Designing an antibody against D-3-phosphoglycerate dehydrogenase

A histidine, flanked by a phenylalanine and a lysine, sits on a strand of our target, bacterial D-3-phosphoglycerate dehydrogenase. Around it lie helices and loops rich in charged side chains.

The target sequence is: MAKVSLEKDKIKFLLVEGVHQKALESLRAAGYTNIEFHKGALDDEQLKESIRDAHFIGLRSRTHLTEDVINAAEKLVAIGCFCIGTNQVDLDAAAKRGIPGI

The starting binder is an antibody Fv: VH: EVQLVESGAEVKKPGSSVKVSCKASGGTFSTYYYSWVRQAPGQGLEWMGRIKPITGITRYAQKFQGRVTITADESTSTAYMELSSLRSEDTAVYYCARTGDGLSYTILAYWGQGTTVTVSS VL: QSALTQPASVSGSLGQSVTISCTGTSSNIGGDVYVSWYQQHPGKAPNLMIYDDIRASGVSNRFSGSKSGNTASLTISGLQAEDEADYYCSSGAGGLTQVFGGGTKLTVL

A model of the two together, with the target as the first chain:
């Protein structure tokens, strides 16, 4: 069984709704370069496209991680929610994938 | 250092197709967005479409929908744009462009040298 | 017809400032999208200068970008001869697409 060790330039962070500008600076300082940053929320089609290769996503209240989106997120490891509650995230779909929701 | 090297100039007849290549170096080919932008003589820039190679997902400008096909070959780090049913008004310079690290798919940070396609009878 | 409207030409004298406008709609420039600006010298590929108010790497601080409502602006201060070029704005648009303005020829007098 081959172990996959990802280089920092292949680990994708998807940051939407202007979230974590400070985190963007910290990620770049730590050597991560594969960062996709959006000022606004992504609609369902945009989100499915961008999240497919993402390992991490940071979002706020306008972005919805539906079951369809979570199932499209083939490489997603973690979700960072920066809003009150997690009702925009399909927690049942995330739990089936073993993806922690914050 | 990022480089985008496009294929050579082409002369085509109306009704035919052209396929322009864009070989990328400097960075991981598959994880960036690649757009195709054309410029007719004396005219402005016109976005045609884009691809993200790792997912194969494409988007096309409505004007070119049905005539343009954008593809990518990860093994050769090369993106392609094919335009079919050529007309004289398709005479233009065709640029490929790539996004930068951590930039949105609409921000075209790196550009190829351009490929001149001439459509004449 | 381009989806974004730019003046066809602008001019300014050496050392002065000029502003190039780019007007769209709420579905592009006026939305939560980036607006980017490209400089093109004759016979050359376009070169990214600014996205929103952020200068691309290596771009002089004489270049600045802003937007208000449906209009984005590129301002070039301390005009130099090398600034004479065509300038294009571009914006994200609906359906995960992108549009360019018609371009502005800047003449340095």
């Amino acid at each position: 069984m081959a172990k996959v060790s990802l280089e920092k330039d292949k680990i994708k962070f998807l940051l939407v709704e202007g979230v974590h500008q400070k985190a963007l600076e910290s990620l770049r300082a730590a050597g991560y370069t594969n960062i996709e940053f959006h000022k606004g929320a992504l609609d369902d089609e945009q989100l499915k496209e961008s999240i497919r290769d993402a390992h991490f996503i940071g979002l706020r209240s306008r972005t919805h991680l539906t079951e369809d989106v979570i199932n499209a997120a083939e490489k997603l490891v973690a979700i960072g929610c920066f809003c009150i509650g997690t009702n925009q995230v399909d927690l049942d779909a995330a739990a089936k994938r073993g993806i922690p929701g914050i | 250092e990022v480089q985008l090297v496009e294929s050579g100039a082409e002369v085509k007849k109306p009704g035919s197709s052209v396929k322009v290549s864009c070989k990328a170096s400097g960075g991981t080919f598959s994880t960036y967005y690649y757009s195709w932008v054309r410029q007719a003589p004396g005219q402005g820039l016109e976005w045609m479409g884009r691809i993200k190679p790792i997912t194969g997902i494409t988007r096309y400008a409505q004007k070119f929908q049905g005539r343009v096909t954008i593809t990518a070959d990860e093994s050769t780090s090369t993106a392609y744009m094919e335009l079919s049913s050529l007309r004289s008004e398709d005479t233009a310079v065709y640029y490929c462009a790539r996004t930068g690290d951590g930039l949105s798919y609409t921000i075209l940070a790196y550009w190829g040298q351009g490929t001149t396609v001439t459509v004449s009878s | 017809q381009s989806a974004l409207t730019q003046p066809a030409s602008v001019s300014g004298s050496l050392g002065q400032s000029v502003t190039i406008s780019c007007t769209g709609t709420s579905s592009n420039i006026g939305g939560d999208v980036y607006v980017s600006w490209y400089q093109q010298h004759p016979g050359k590929a376009p070169n990214l200068m600014i996205y929103d108010d952020i200068r691309a790497s290596g771009v002089s601080n004489r270049f600045s970008g802003s937007k208000s409502g449906n209009t984005a602006s590129l301002t070039i201060s301390g005009l130099q001869a090398e600034d004479e070029a065509d300038y294009y704005c571009s914006s994200g648009a609906g359906g995960l697409t992108q549009v360019f303005g018609g371009g502005t020829k800047l003449t340095v007098l």

Every structure and binding effect described here is computed, not measured. Numbering runs sequentially along each chain and follows no antibody scheme.

At the start, heavy-chain Y105 rests against that histidine, target H38, and heavy-chain Y33 hydrogen-bonds to target E36. Salt bridges join heavy-chain K52 and R59 to target D53 and E49, and light-chain D32 and D52 to target R62 and K39. Each variant is built on and compared with the reference, meaning the best design so far, and its substitutions are kept only if it becomes the new reference.

Could heavy-chain D101M + light-chain L96H cost the binder some of its grip?

Result: No, the predicted grip stays about as before. In CDR-H3, methionine lies against target T33 as aspartate does, and adds a hydrogen bond from its backbone to target R28. In CDR-L3, histidine takes over leucine's contact with target Q46. The starting design remains the reference.

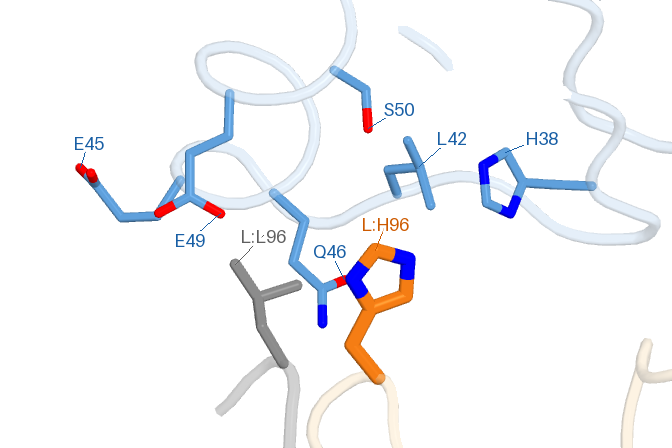
Light-chain L96H is shown with the old side chain in gray, the new in orange, and target residues including E45, Q46 and E49 in blue. Dashes in these pictures mark polar contacts in a single prediction; the discussion ignores those that don't recur across predictions.

After heavy-chain Y33W + Y105R, does binding go down?

Result: Yes, predicted binding goes down. The tyrosines contact target E36 and H38 in the reference, but the variant cannot be placed reliably on the target. Its contacts are therefore unknown, and neither substitution can be singled out.

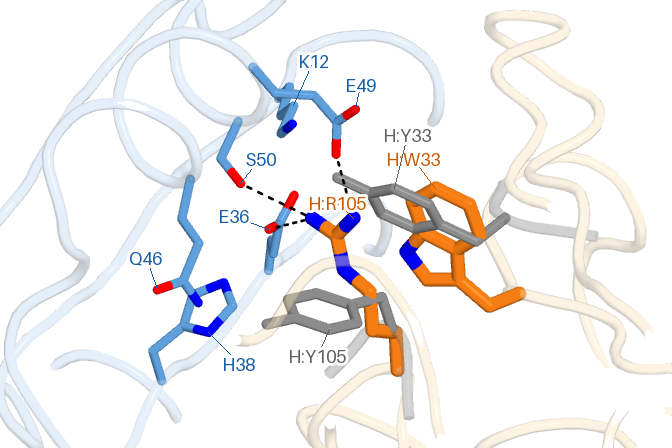
Heavy-chain Y33W + Y105R appears with target E36, H38 and Q46.

Is binding impaired by heavy-chain L103E + T106W?

Result: Not at all; it is predicted to be enhanced. Glutamate, like the leucine before it, only grazes the target strand. Tryptophan settles against target H38, whereas threonine has no lasting contact, so ring packing is a plausible source of the gain. Heavy-chain T28 also gains contact with target K10, and the backbone of heavy-chain D101 bonds to target R28. This variant becomes the reference.

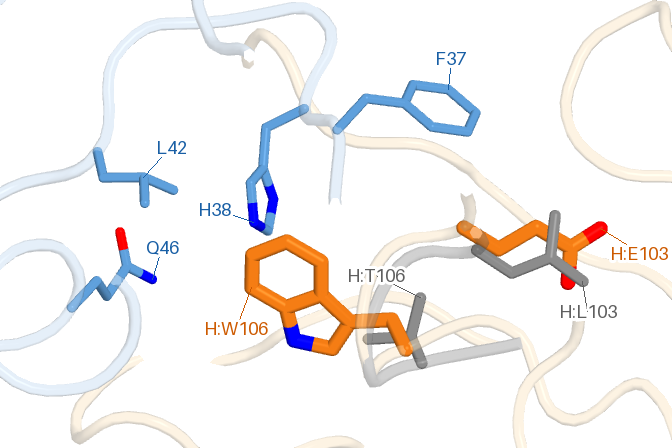
Heavy-chain L103E + T106W appears with target F37, H38 and Q46.

Would you expect heavy-chain S104V + light-chain D32N to improve, impair or maintain binding?

Result: It is expected to impair binding. Valine leans on target F37 where serine meets target H38. Asparagine keeps aspartate's backbone bond to target G40 and also touches target K39. Elsewhere, heavy-chain Y33 and K52 lose contacts with target E36, and heavy-chain I54 with target D53, suggesting a disturbance beyond the substituted sites.

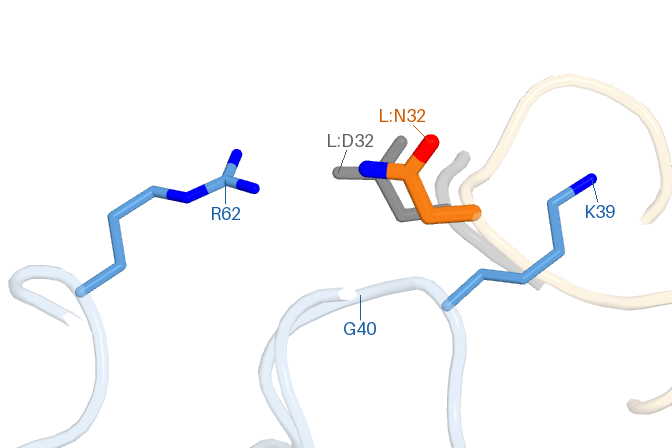
Light-chain D32N appears with target K39, G40 and R62.

Could heavy-chain D101S + light-chain G92Y loosen the binder's hold?

Result: No, the modelled hold tightens. Serine keeps the backbone bond to target R28 and adds a hydrogen bond to the backbone of target T33. Tyrosine reaches target Q46, which glycine does not. Meanwhile, heavy-chain E103 and S104 pair backbone to backbone with target F37, much as neighboring strands do in a sheet. Either substitution may contribute, and both enter the reference, although heavy-chain R50 and K52 lose salt bridges to target E49 and E36.

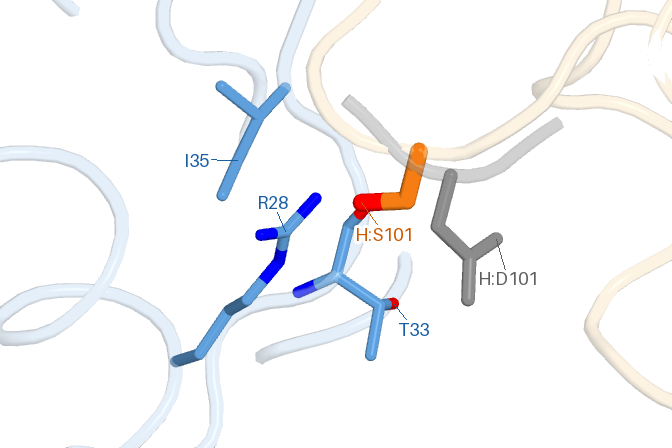
Heavy-chain D101S appears with target R28, T33 and I35.

Does binding fall after heavy-chain T99R + light-chain V33D?

Result: Yes, computed binding falls. Arginine bonds to the backbone of target I35 from a position with no stable contact before, while aspartate trades valine's faint touch on target K39 for one on H38. However, heavy-chain E74, E103 and Y105 lose their bonds to target K10, F37 and Q46, respectively. The new hydrogen bond apparently cannot repay those losses.

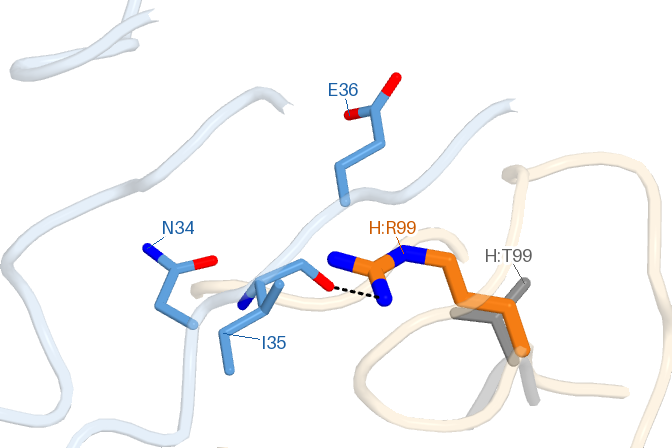
Heavy-chain T99R appears with target N34, I35 and E36.

Is binding weakened by heavy-chain I54D + light-chain D32Q?

Result: Yes, it is predicted to be greatly weakened. Isoleucine only brushes target K10 and D53, and its replacement puts a negative charge beside that aspartate. Glutamine bonds to target G40 through the backbone but gives up the salt bridge to target R62. Repulsion at one site and lost attraction at the other probably add up.

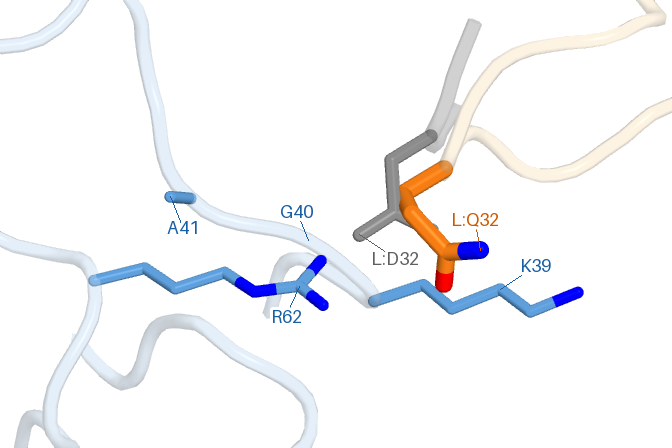
Light-chain D32Q appears with target G40, A41 and R62.

What is your estimate for heavy-chain K52Y + light-chain Y92R: stronger, weaker or unchanged binding?

Result: Predicted binding is much weaker. Replacing lysine removes a positive charge near target K12, and the new tyrosine hydrogen-bonds to target K12 and D53, but the salt bridge to D53 is gone. In the light chain, arginine finds no steady partner, so the packing against target Q46 disappears. Both losses may matter, as may the heavy chain's reduced contact with target K10.

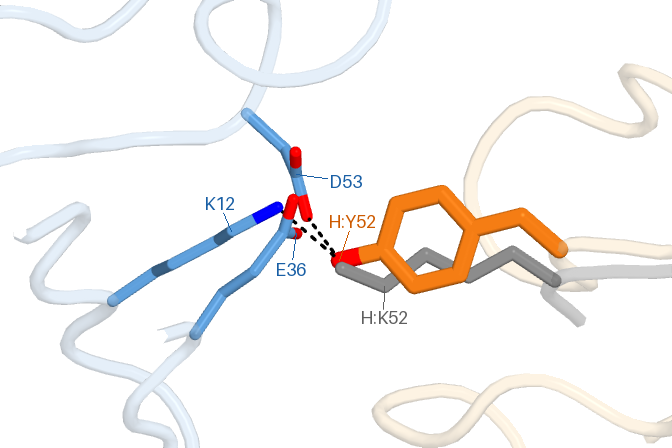
Heavy-chain K52Y appears with target K12, E36 and D53.

Could heavy-chain T31V + T58I cost the binder some grip?

Result: No, the computed grip is much the same. Valine, similar in shape to threonine, sits against the same target residues, K10 and N34. Heavy-chain position 58 makes no lasting contact in either form. The salt bridge from heavy-chain E74 to target K10 disappears with no evident net cost, and the reference stands.

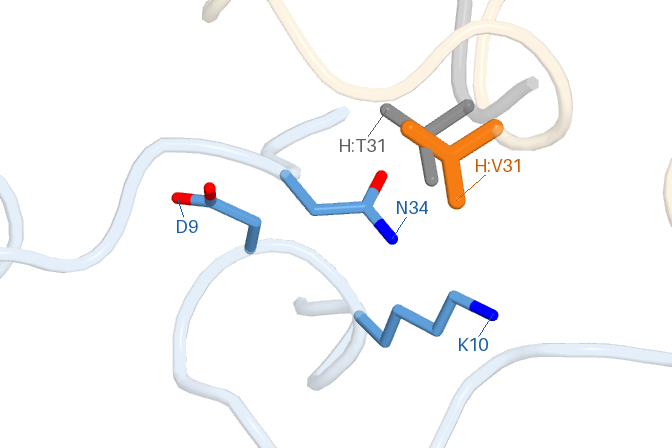
Heavy-chain T31V appears with target D9, K10 and N34.

After heavy-chain S101E + E103L, does binding drop?

Result: No, predicted binding stays roughly level. The new glutamate exchanges serine's hydrogen bond to target T33 for simple packing. Backbone bonds from the substituted positions to target R28 and F37 survive, which may explain why such different side chains are tolerated. The reference is unchanged.

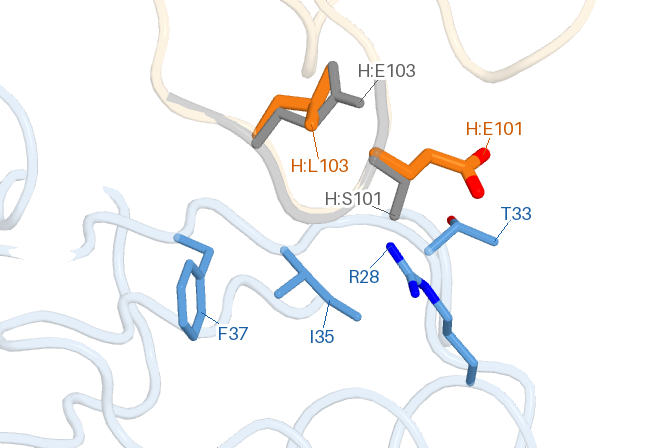
Heavy-chain S101E + E103L appears with target R28, T33 and F37.

Is binding impaired by heavy-chain R59E + G102K?

Result: Yes, it is predicted to be severely impaired. In the reference, the arginine forms a salt bridge with target E49 and the glycine pairs its backbone with target I35. The variant has no trustworthy bound arrangement, so repulsion from the reversed charge and crowding by lysine remain conjectures.

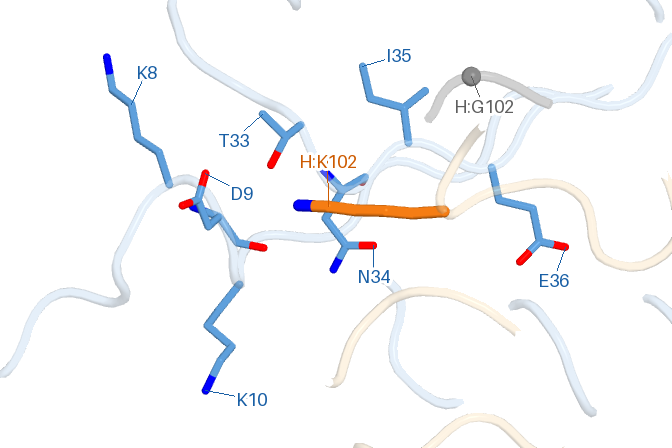
Heavy-chain G102K, with the variant laid onto the reference pose, appears with target T33, N34, I35 and E36.

Does heavy-chain S104H + Y105H seem likely to improve, impair or maintain binding?

Result: It is expected to impair binding sharply. Serine hydrogen-bonds to target H38 and the backbone of target F37, whereas its replacement holds on to nothing. Heavy-chain H105 lies along target E36, F37 and H38 and bonds to the strand, but lacks tyrosine's bond to target Q46. Heavy-chain E103 also loses its pairing with target F37, suggesting that the loop no longer lines up with the strand.

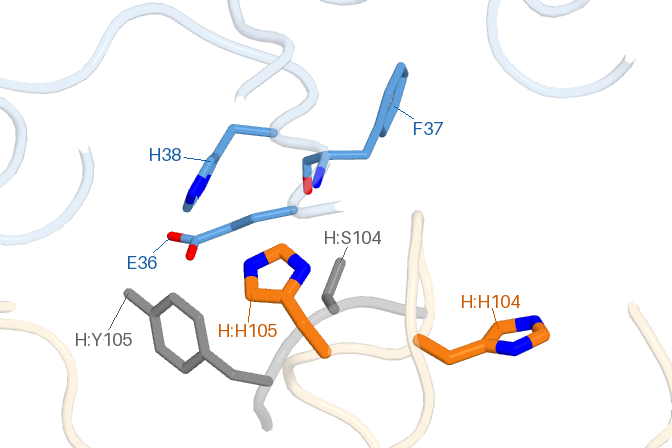
Heavy-chain S104H + Y105H, with the reference binder laid onto the new pose, appears with target E36, F37 and H38.

Could heavy-chain S101L + E103W weaken the binder's grip?

Result: Yes, the modelled grip loosens. Leucine touches target R28 and T33 without serine's hydrogen bonds. Tryptophan merely skims the strand, losing glutamate's backbone pairing with target F37. Together, the bulkier side chains seem to hold the backbone away from its partners.

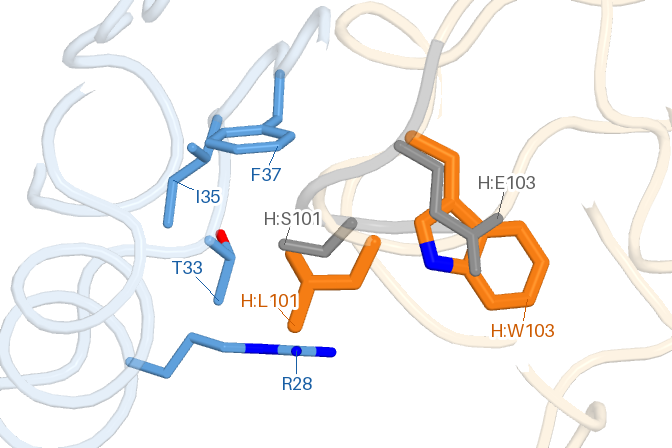
Heavy-chain S101L + E103W appears with target R28, T33, I35 and F37.

Does binding decline after heavy-chain S101R + light-chain G95F?

Result: Yes, predicted binding declines. Arginine retains the backbone bond to target R28 but only rests against target T33. Phenylalanine finds no stable contact where glycine grazes target E45. Heavy-chain E103 again loses its backbone bond to target F37, a possible cause of the decline.

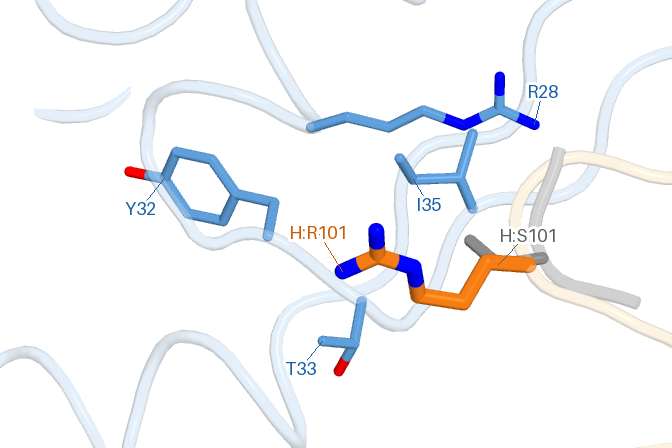
Heavy-chain S101R appears with target R28, Y32 and T33.

Is binding harmed by heavy-chain T31V + E103L?

Result: Not at all; computed binding is enhanced. Valine keeps threonine's contacts with target K10 and N34, and leucine keeps glutamate's backbone bond to target F37, while heavy-chain I57 and E74 lose contacts with target R52 and K10. These contacts do not explain the gain. Each substitution has already appeared in a neutral pair, so its partner seems to matter. This variant becomes the reference.

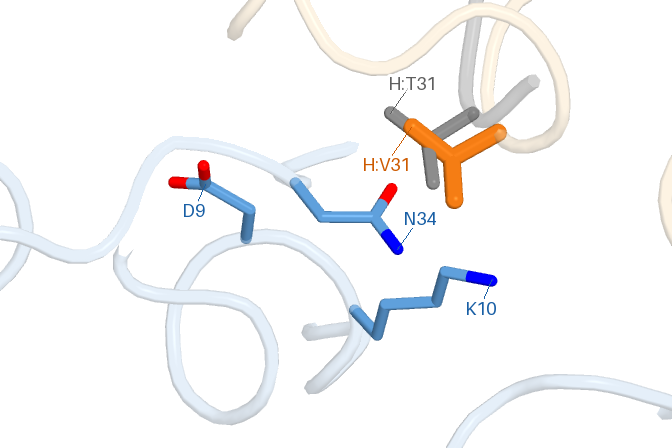
Heavy-chain T31V is drawn with target D9, K10 and N34.

Would you expect heavy-chain S101L + G102V to help, hurt or preserve binding?

Result: It is expected to hurt binding. Leucine loses serine's bonds to target R28 and T33 and makes only glancing contact. Valine keeps glycine's backbone bond to target I35 and adds packing there, yet neighboring heavy-chain L103 loses its pairing with target F37. Regained salt bridges to target E36 and E49 apparently do not compensate.

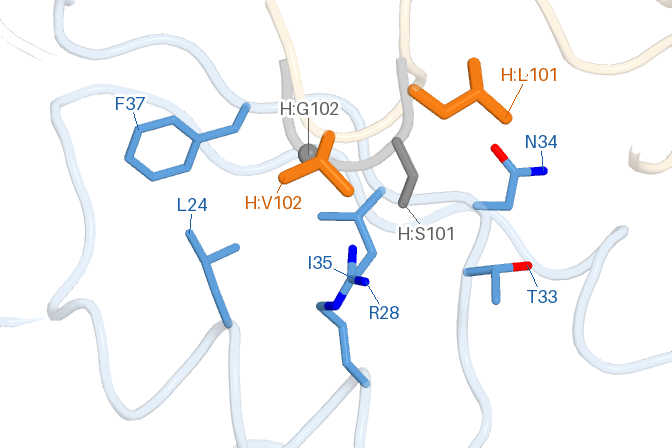
Heavy-chain S101L + G102V appears with target R28, T33, I35 and F37.

Could heavy-chain R50N + Y105T cost the binder some of its hold?

Result: Yes, the predicted hold loosens. Asparagine gives up arginine's faint contact with target E49. Threonine bonds to target E36, abandoning tyrosine's contacts with target H38 and Q46, while heavy-chain Y33 switches from target E36 to E49. Heavy-chain S104 also loses a bond to target F37, so the rearranged network appears to fit less well.

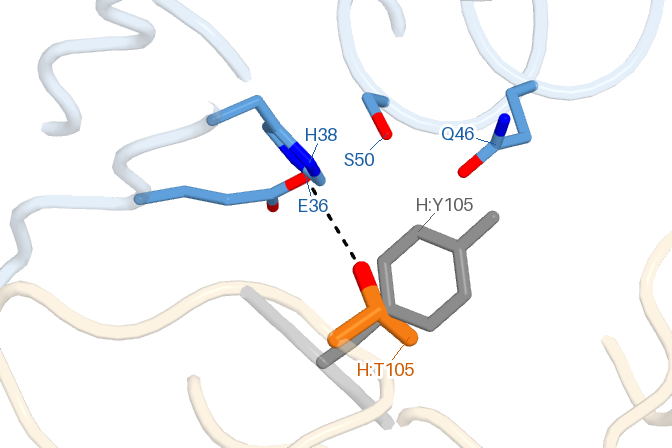
Heavy-chain Y105T appears with target E36, H38 and Q46.

After heavy-chain G102L + light-chain V33Q, does binding go down?

Result: Yes, modelled binding goes down steeply. Leucine keeps the backbone bond to target I35 and presses against that residue, but heavy-chain S101 and L103 on either side lose their bonds to target R28 and F37. Glutamine bonds to the backbone of target A41, replacing valine's backbone bond to target K39. Bulk in place of glycine plausibly displaces the loop, though the light-chain substitution may share the blame.

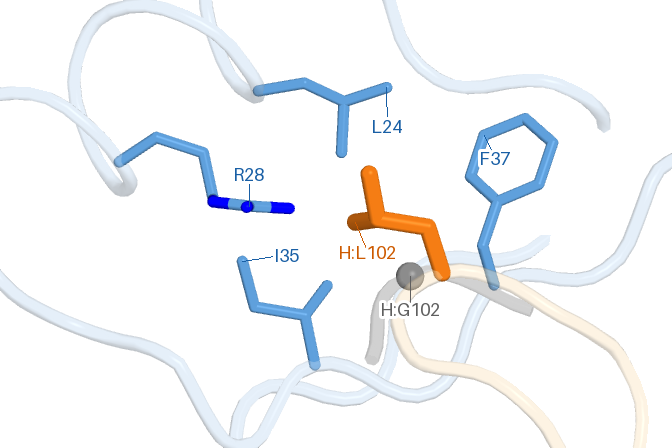
Heavy-chain G102L appears with target L24, R28, I35 and F37.

The best design overall carries heavy-chain T31V + D101S + T106W and light-chain G92Y, with heavy-chain position 103 back at its original leucine. It is predicted to bind far better than the start, and its interface is modelled with confidence.

Its sequence is: VH: EVQLVESGAEVKKPGSSVKVSCKASGGTFSVYYYSWVRQAPGQGLEWMGRIKPITGITRYAQKFQGRVTITADESTSTAYMELSSLRSEDTAVYYCARTGSGLSYWILAYWGQGTTVTVSS VL: QSALTQPASVSGSLGQSVTISCTGTSSNIGGDVYVSWYQQHPGKAPNLMIYDDIRASGVSNRFSGSKSGNTASLTISGLQAEDEADYYCSSYAGGLTQVFGGGTKLTVL

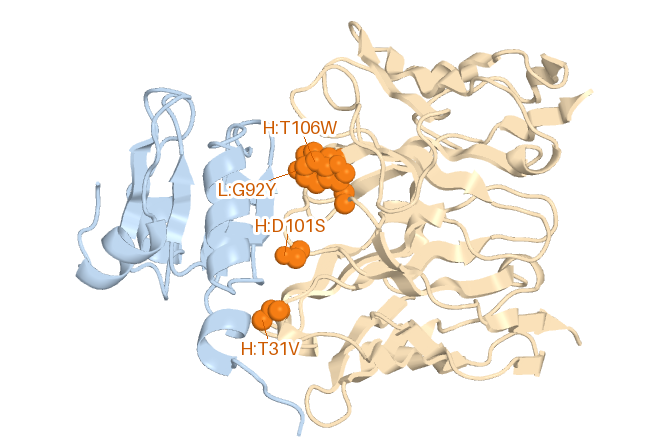
The final complex shows the target in pale blue, the binder in pale orange, and the side chains that differ from the start as orange spheres.

What does this target want from a binder? Because substitutions come in pairs, lessons about single positions are inferences. Above all, the predictions favor a CDR-H3 whose backbone, at heavy-chain positions 102 to 104, pairs with target I35 and F37. They favor small residues along that loop: serine at heavy-chain 101 beside target R28 and T33, glycine at heavy-chain 102 and serine at heavy-chain 104. Heavy-chain 103 accepts leucine or glutamate, and heavy-chain 101 tolerates some longer side chains when the backbone bonds survive.

Around this core, the predictions favor aromatic rings, with heavy-chain Y105 and W106 on target H38, heavy-chain Y33 on target E36, and light-chain Y92 on target Q46. They also favor complementary charges, notably heavy-chain K52 opposite target D53 and light-chain D32 opposite target R62. They disfavor acidic side chains facing target E49 or D53, added bulk at heavy-chain 102 or 104, and new contacts made at the expense of the backbone pairing.